Substitutions in a nanobody against a bacterial plasmid stabilization protein

The target, a bacterial plasmid stabilization protein: MAKPVRLRQLAAADLDDASEYYRREAGEQTALDFVDAVERGIKRLRRNPQVGSLRFAYELAIPDLRAWPLERFPDVVFYVITDEEIDVWRVLHTRRDVPATIESPEA

The starting binder, a 117-residue nanobody: QVQLQESGGGLVQPGGSLRLSCAASGSALIPHDMGWYRQAPGKQRELVAAISNRGSTEYADSVKGRFTISRDNAKNTVYLQMNSLKPEDTAVYYCTASFRVTGESYWGQGTQVTVSS

Co-folded model of the target and the binder:
């Protein structure tokens, strides 16, 4: 049974920023490919949300935080599984300092 | 919050043309699908035209050859060029946008198109 996906405001902003970055630096086709990669990643998480790595949960002492890398792009989806939804906190580039940038985003 | 704003509706004589526009604001994320539905008084809302983020189109049979849908992904805006308008095209036209990332769909408030002599 698939759970709905919630993008927190910071996660939605992350996606806007990344899409704009790829459009500006690599053109509209790459920006569309990025959106496709996000859609496929989210679809995968809806079908099996347990697939994301817990390595950041251990390193950051943030229980239940999972990470799922996007195909073809250096961006990672950070999320928590609740009883009711897949709660996406951030979508961050792998070269960013994840500990300094990750915190529970406000809605 | 995503909001859709239609424009371009109005009164036109049979055989005339109108161009509808609809911009999605509140997100720079590109919607997977955008499109137009219409509803005439006493009738069910029906699909008029839809277009994917890569330009794949679908049209209702009643408008093929007369209406053309297009979109501008940089502006998250969809257009409907309506040519050779008939009284049967009279309806409120609604813009839609669907985001597969969230599974959310959004609707505009609608714009009236009236085709009358």
């Amino acid at each position: 049974m698939a759970k709905p996906v919630r993008l927190r405001q910071l996660a939605a902003a992350d996606l806007d920023d990344a899409s704009e970055y790829y459009r500006r630096e690599a053109g509209e086709q790459t920006a569309l490919d990025f959106v496709d990669a996000v859609e496929r990643g989210i679809k995968r998480l809806r079908r099996n949300p347990q697939v994301g790595s817990l390595r950041f949960a251990y390193e950051l002492a943030i229980p239940d935080l999972r990470a799922w890398p996007l195909e073809r792009f250096p961006d990672v989806v950070f999320y928590v599984i609740t009883d009711e939804e897949i709660d996406v906190w951030r979508v961050l580039h792998t070269r960013r300092d994840v500990p300094a940038t990750i915190e529970s985003p406000e809605a | 919050q995503v909001q859709l704003q239609e424009s371009g509706g109005g009164l036109v004589q049979p055989g005339g043309s109108l161009r509808l526009s609809c911009a999605a604001s509140g997100s720079a994320l590109i919607p997977h699908d955008m499109g137009w539905y219409r509803q005439a008084p006493g009738k069910q809302r029906e699909l008029v035209a839809a277009i994917s983020n890569r330009g794949s189109t679908e049209y209702a049979d009643s408008v093929k050859g007369r209406f053309t849908i297009s979109r501008d992904n940089a502006k998250n805006t969809v257009y409907l060029q309506m040519n050779s308008l008939k009284p049967e095209d009279t309806a409120v036209y609604y813009c839609t946008a669907s985001f597969r990332v969230t599974g959310e769909s959004y609707w505009g408030q609608g714009t009236q198109v009236t085709v009358s002599s």

The site lay mainly on the target's helices, where nonpolar Leu15, Leu32, Val35 and Val38 sat among acidic Asp16, Asp33, Asp36 and Glu39, with Leu7 on a neighboring strand. The nanobody met it with all three binding loops, CDR1, CDR2 and CDR3. Residues are numbered sequentially along each chain, not by an antibody scheme. Every structure and binding outcome here was predicted, and none was measured. Each round altered the template, meaning the best design so far, and was compared with it.

Round 1 combined Arg54Tyr+Val101Ile and was predicted to bind far worse. In CDR2, Arg54 had packed against target Leu32 and formed salt bridges with target Asp33 and Asp36. In CDR3, Val101 had rested on target Val38 and Glu39. The variant had no reliable placement on the target, and this round could not separate the two substitutions. The starting design remained the template.

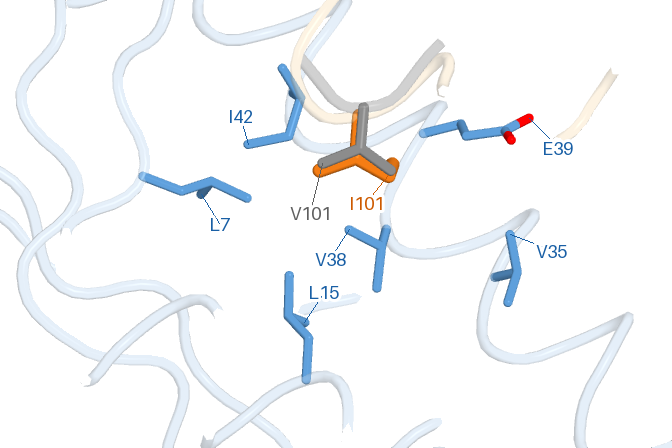
Val101Ile, laid onto the template's pose near target Leu7, Val38 and Glu39, with the old side chain gray, the new one orange and target residues blue. These views use one predicted model apiece and draw its polar contacts as dashes; a bond that most other predictions lack is treated as absent in the text.

Round 2, Ala28Val+Val101Ile, was computed to be favorable and became the template. Ile101 kept the contacts with target Val38 and Glu39 and also reached target Leu7, though the backbone hydrogen bond to target Arg46 was gone. In CDR1, Ala28 had packed on target Asp16 and made a backbone hydrogen bond to it, whereas Val28 only grazed it. Binder Leu29 gained contact with target Val35. More nonpolar packing may have outweighed the lost bonds, but neither substitution could be credited alone.

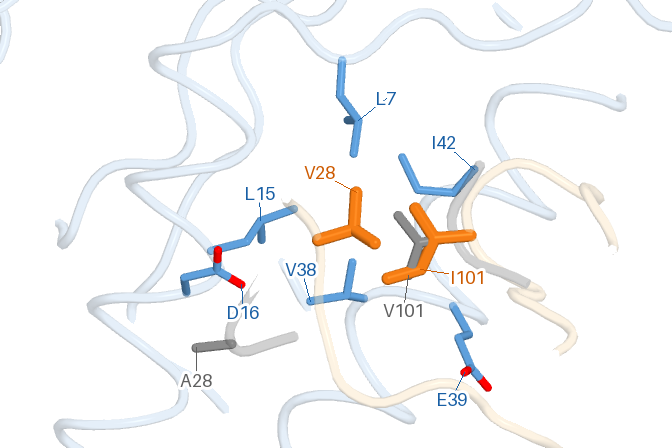
Ala28Val+Val101Ile with target Leu7, Asp16, Val38 and Glu39.

In round 3, Arg54Tyr by itself was predicted to bind far worse, and no convincing complex emerged. Tyrosine offers a ring for packing but no positive charge to pair with target Asp33 and Asp36. This substitution was probably enough to explain round 1 as well.

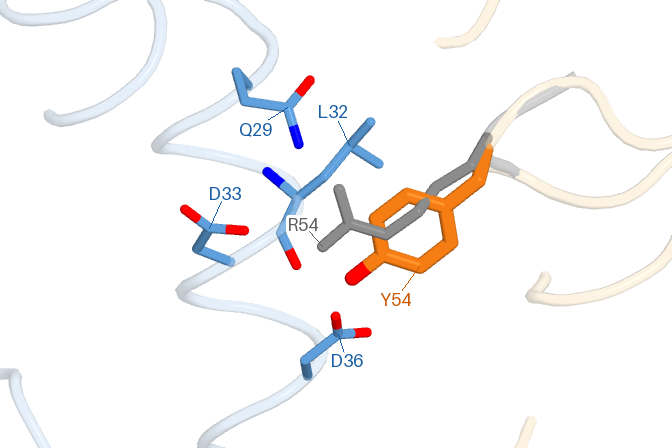
Arg54Tyr, laid onto the template's pose beside target Leu32, Asp33 and Asp36.

Round 4 tried Ser27Asn in CDR1, with little change in predicted binding. Ser27 had only brushed target Ala12 and Asp16. Asparagine packed against target Ala12, and binder Ile30 picked up target Val35, but these contacts brought no clear benefit and the template was kept.

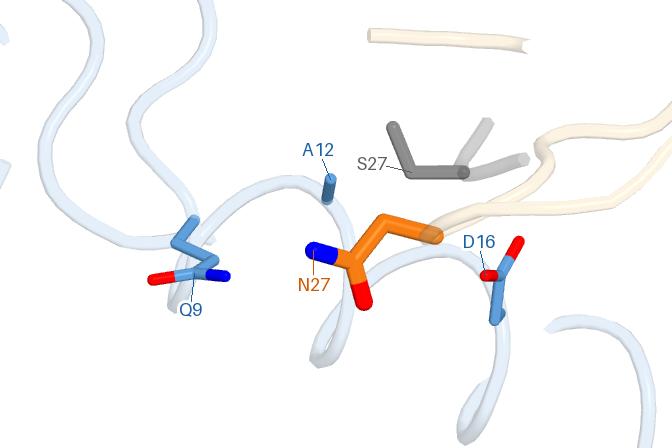
Ser27Asn near target Gln9, Ala12 and Asp16.

Leu29Asp+Asn53Ala, in round 5, was computed to be strongly unfavorable. Binder Leu29 had nestled against target Leu15, Val35 and Val38, while Asn53 in CDR2 had leaned on target Leu32. The variant could not be placed with confidence. Burying a carboxylate among nonpolar side chains is costly, although shortening residue 53 may also have contributed.

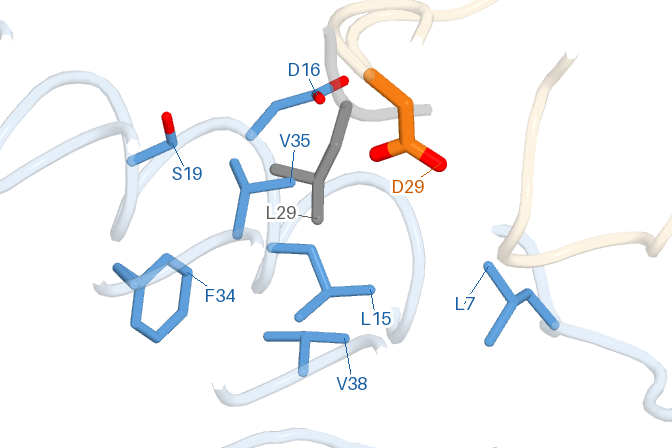
Leu29Asp, laid onto the template's pose among target Leu15, Val35 and Val38.

For round 6, Ser27Glu was computed to be roughly neutral and was not kept. The longer side chain exchanged serine's glancing contacts for packing on target Gln9. Position 27 apparently had enough freedom to accommodate a negative charge, even near target Asp16.

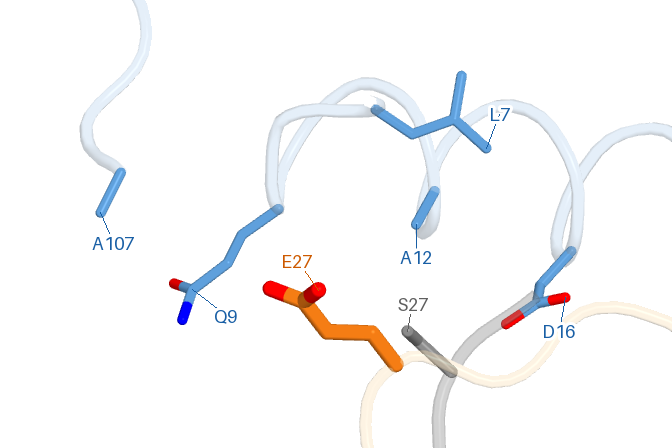
Ser27Glu with target Gln9, Ala12 and Asp16.

Round 7 introduced Arg54Leu, which was predicted to bind much worse and left the binder's position uncertain. Leucine might in principle pack on target Leu32, but like tyrosine it cannot form salt bridges with the target's two aspartates. That an aromatic and an aliphatic replacement fared alike pointed to the charge as the missing feature.

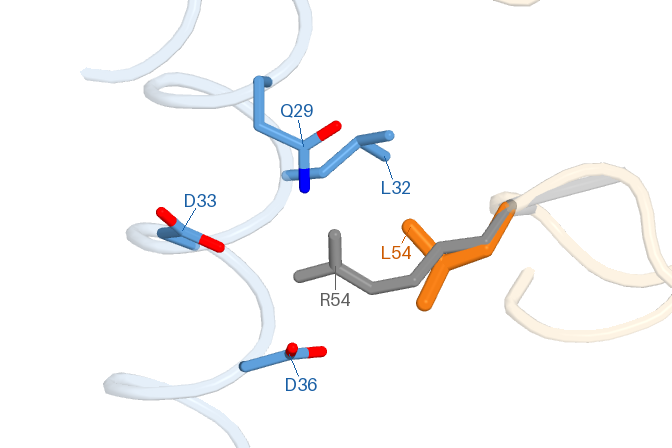
Arg54Leu, laid onto the template's pose next to target Leu32, Asp33 and Asp36.

Arg100Ile followed in round 8 and was computed to be highly unfavorable. Arg100, in CDR3, had packed against target Glu39 without a salt bridge, and with isoleucine no dependable binding mode was found. A short, branched hydrocarbon may be a poor neighbor for that acidic side chain.

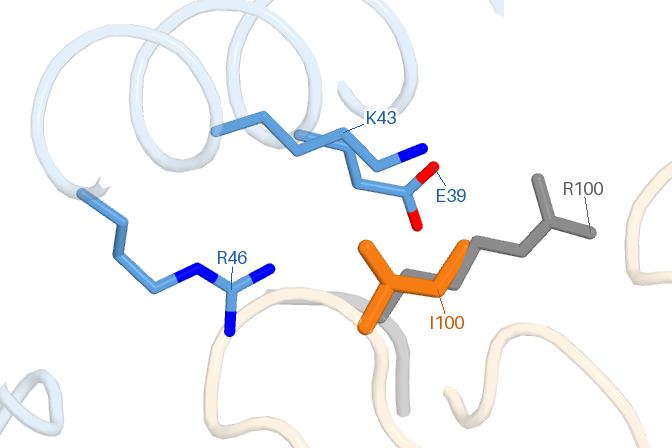
Arg100Ile near target Glu39, Lys43 and Arg46.

With Arg100Phe in round 9, the nanobody was predicted to bind far worse. Again the complex was poorly defined. Phenylalanine restored much of arginine's bulk but none of its polarity, suggesting that size alone was not what the contact with target Glu39 required.

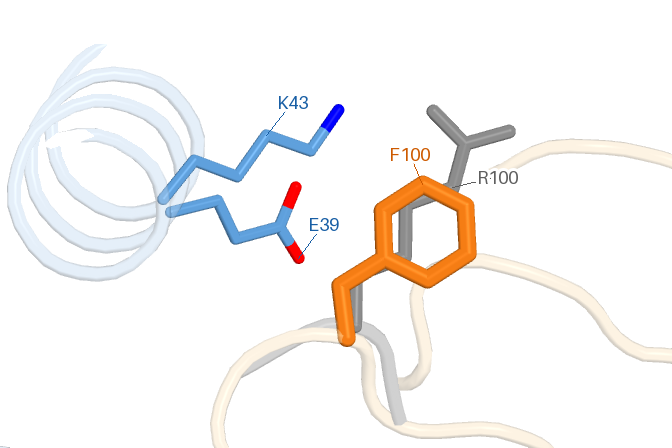
Arg100Phe beside target Glu39 and Lys43.

Round 10, Leu29Glu, was computed to be unfavorable. Glutamate still packed on target Leu15 but lost leucine's contacts with target Val35 and Val38. This single substitution supported the suspicion from round 5 that an acid suited the nonpolar patch poorly, perhaps also because target Asp16 lay nearby.

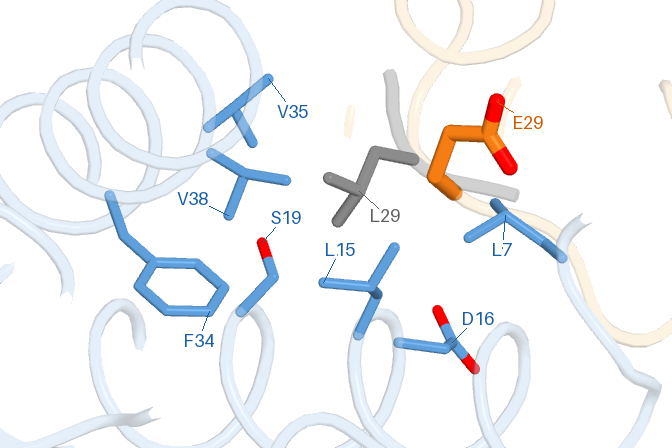
Leu29Glu among target Leu15, Asp16, Val35 and Val38.

In round 11, Arg100Leu was predicted to bind much worse, with no trustworthy pose. Leucine branches farther from the backbone than isoleucine, yet it did no better in place of the arginine that had lain against target Glu39. Their shared lack of polar groups seemed a likelier cause than shape. The round 2 design was still the template.

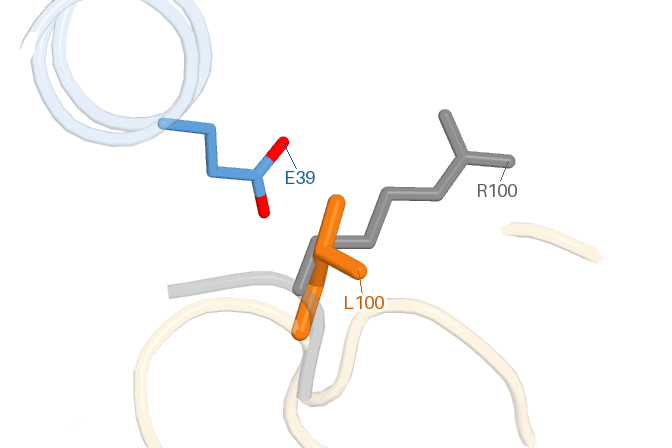
Arg100Leu and target Glu39.

Round 12 tested Leu29Pro, which was predicted to bind better and became the new template. Proline held on to target Leu15 and gave up target Val35 and Val38, but contacts appeared elsewhere: binder Ser27 with target Ala13, binder Ile30 with target Val35, and framework Ala74 with target Arg23. Proline is nonpolar and restricts the backbone, so it may have settled CDR1 into a shape that let other residues fit more closely.

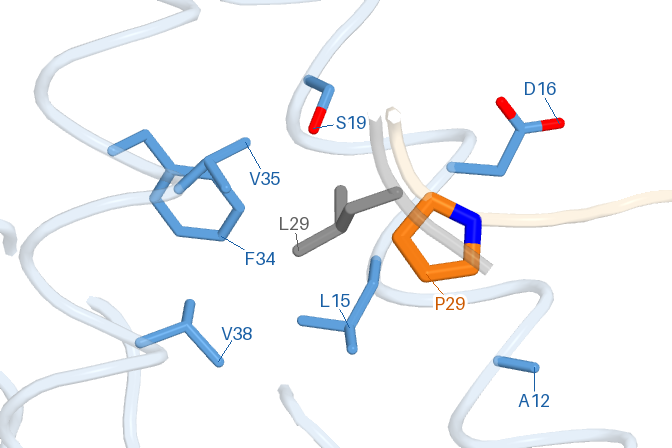
Leu29Pro with target Ala12, Leu15, Val35 and Val38.

Asn53Phe+Thr102Val, in round 13, was computed to be strongly unfavorable. Binder Asn53 had packed on target Leu32, and Thr102 in CDR3 on target Leu7. Although more hydrophobic side chains might seem to suit those leucines, the variant had no credible placement. The earlier contacts did not explain this, and either substitution could have been responsible.

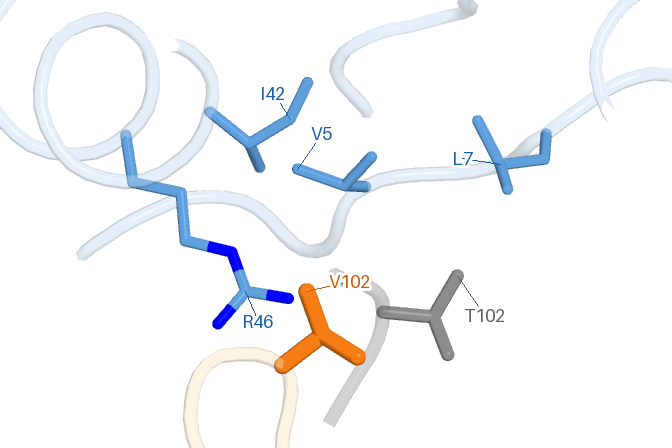
Thr102Val, laid onto the template's pose near target Val5, Leu7 and Ile42.

Round 14 made Ile101Asn, and the variant was predicted to bind far worse. Ile101 had spanned target Leu7, Val38 and Glu39, and with asparagine the docking became unreliable. An amide on this largely nonpolar surface would probably shed water without finding good hydrogen-bond partners, a cost that valine and isoleucine avoid.

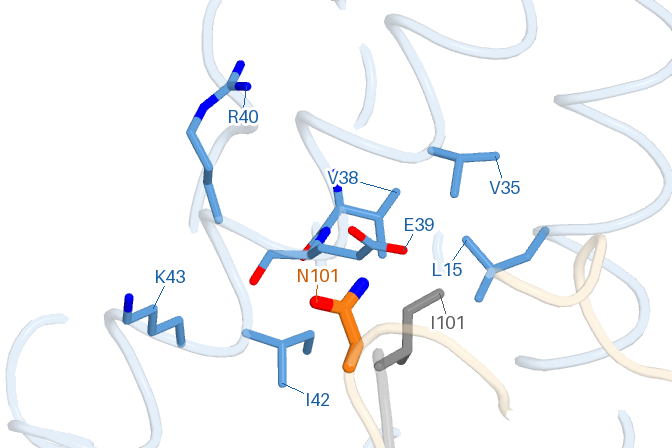
Ile101Asn, laid onto the template's pose by target Val38, Glu39 and Ile42.

Round 15 returned to Arg54Tyr, now on the template carrying Pro29, and it was again computed to be very unfavorable. No well-defined complex formed. The altered CDR1 evidently could not make up for losing the salt bridges to target Asp33 and Asp36.

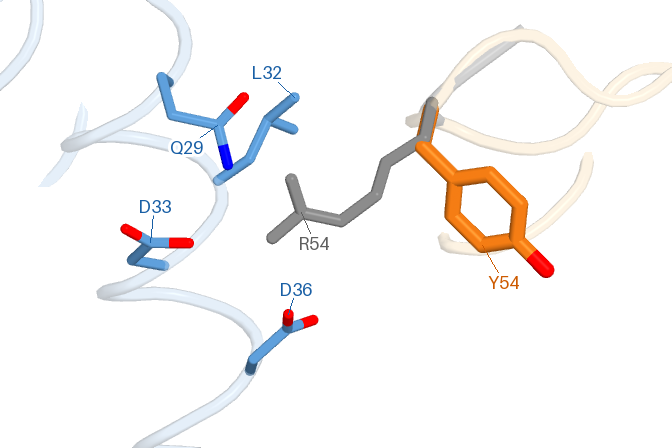
Arg54Tyr, laid onto the template's pose near target Gln29, Leu32, Asp33 and Asp36.

Arg100His, in round 16, was predicted to bind about as well as the template and was not adopted. Histidine packed on target Glu39 as arginine had. Unlike isoleucine, leucine and phenylalanine, it is polar and can donate hydrogen bonds, though it is mostly uncharged at neutral pH. Position 100 therefore seemed to need polarity more than a full positive charge.

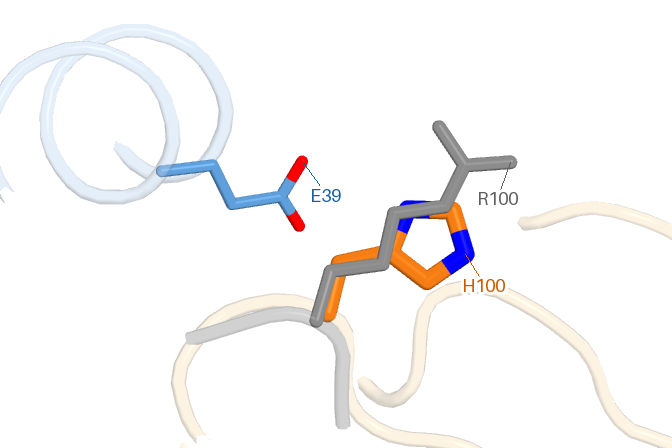
Arg100His next to target Glu39.

In round 17, Gly103Phe was computed to be unfavorable, so the template stayed. Gly103, in CDR3, had made no consistent contact with the target, whereas phenylalanine packed against target Arg46. The added contact did not explain the decline. Possibly the loop needed glycine's flexibility or small size.

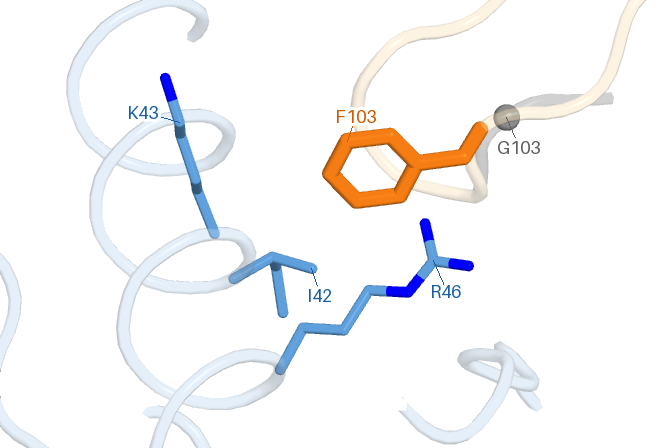
Gly103Phe near target Ile42, Lys43 and Arg46.

Round 18, Ser27Arg, was predicted to bind better and took over as the template. Serine had packed only on target Ala13. Arginine kept that contact, extended along target Asp16 and formed a salt bridge with target Asp17, while binder Pro29 gained target Ala12. Asparagine and glutamate had made little difference here, so the benefit probably came from a positive charge long enough to reach the acidic helix surface.

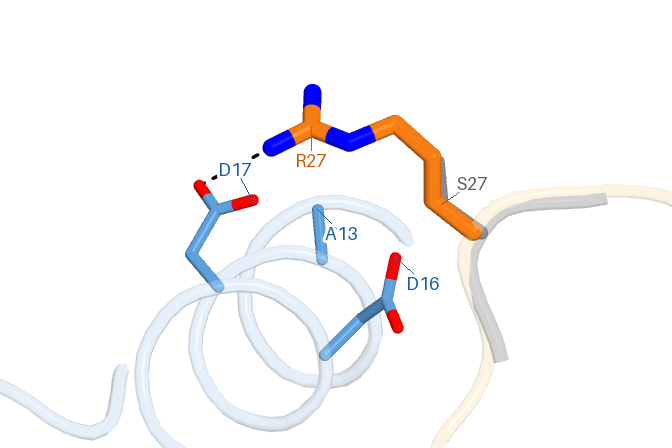
Ser27Arg with target Ala13, Asp16 and Asp17.

Round 19 paired Pro29Asn+Ile30Leu, which was computed to be strongly unfavorable and was set aside. Asn29 made a backbone hydrogen bond to target Asp16 but lost proline's packing on target Ala12 and Leu15. Binder Leu30 touched target Val35 as isoleucine had, and framework Ala74 lost contact with target Arg23. A polar residue 29 again looked ill-suited, though an effect of Ile30Leu could not be excluded.

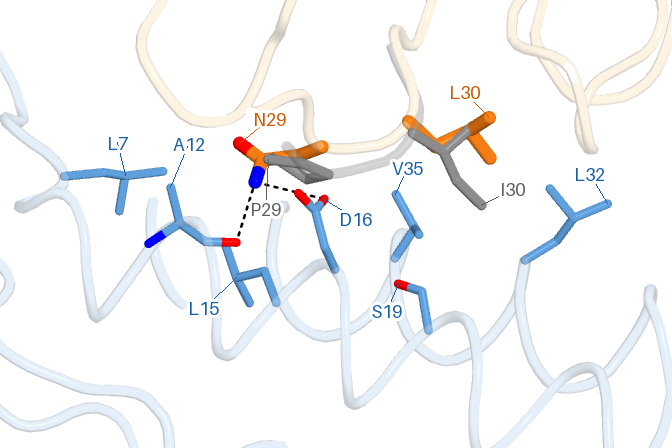
Pro29Asn+Ile30Leu among target Ala12, Leu15, Asp16 and Val35.

The best design overall came from round 18 and carried Ser27Arg+Ala28Val+Leu29Pro+Val101Ile. It was predicted to bind far better than the starting nanobody, with a confidently modelled interface.

Its sequence: QVQLQESGGGLVQPGGSLRLSCAASGRVPIPHDMGWYRQAPGKQRELVAAISNRGSTEYADSVKGRFTISRDNAKNTVYLQMNSLKPEDTAVYYCTASFRITGESYWGQGTQVTVSS

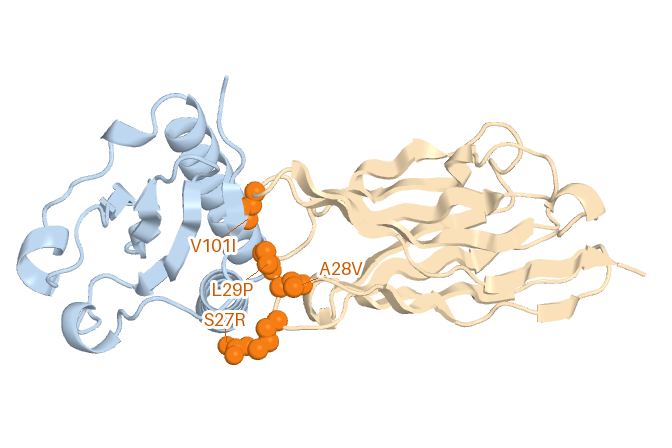
The whole final complex, with the target pale blue, the binder pale orange and the side chains that differ from the start as orange spheres.

Against this target, the predictions favored nonpolar packing flanked by positive charges that reached acidic residues. Binder Arg54 paired with target Asp33 and Asp36, packed on target Leu32 and, in the final model, hydrogen-bonded to target Gln29. Binder Arg27 added a salt bridge to target Asp17. Between the loops' polar contacts, the models preferred proline at binder position 29 against target Ala12 and Leu15, and a branched hydrophobic residue at 101 against target Leu7 and Val38, with Ile30 covering target Val35. Binder position 100, beside target Glu39, accepted polar arginine or histidine. Binder Asn53, Thr102, Asn73 and Ala74 completed the interface at target Leu32, Leu7, Glu28 and Arg23 respectively, although none was varied alone.

The predictions argued against removing the charge at binder position 54, putting a purely hydrophobic side chain at 100, placing an acid at 29 or an amide at 101, and replacing Gly103 with a bulky ring. An extra contact did not by itself improve predicted binding, and the favored side chains were those whose chemistry matched the patch of target they faced.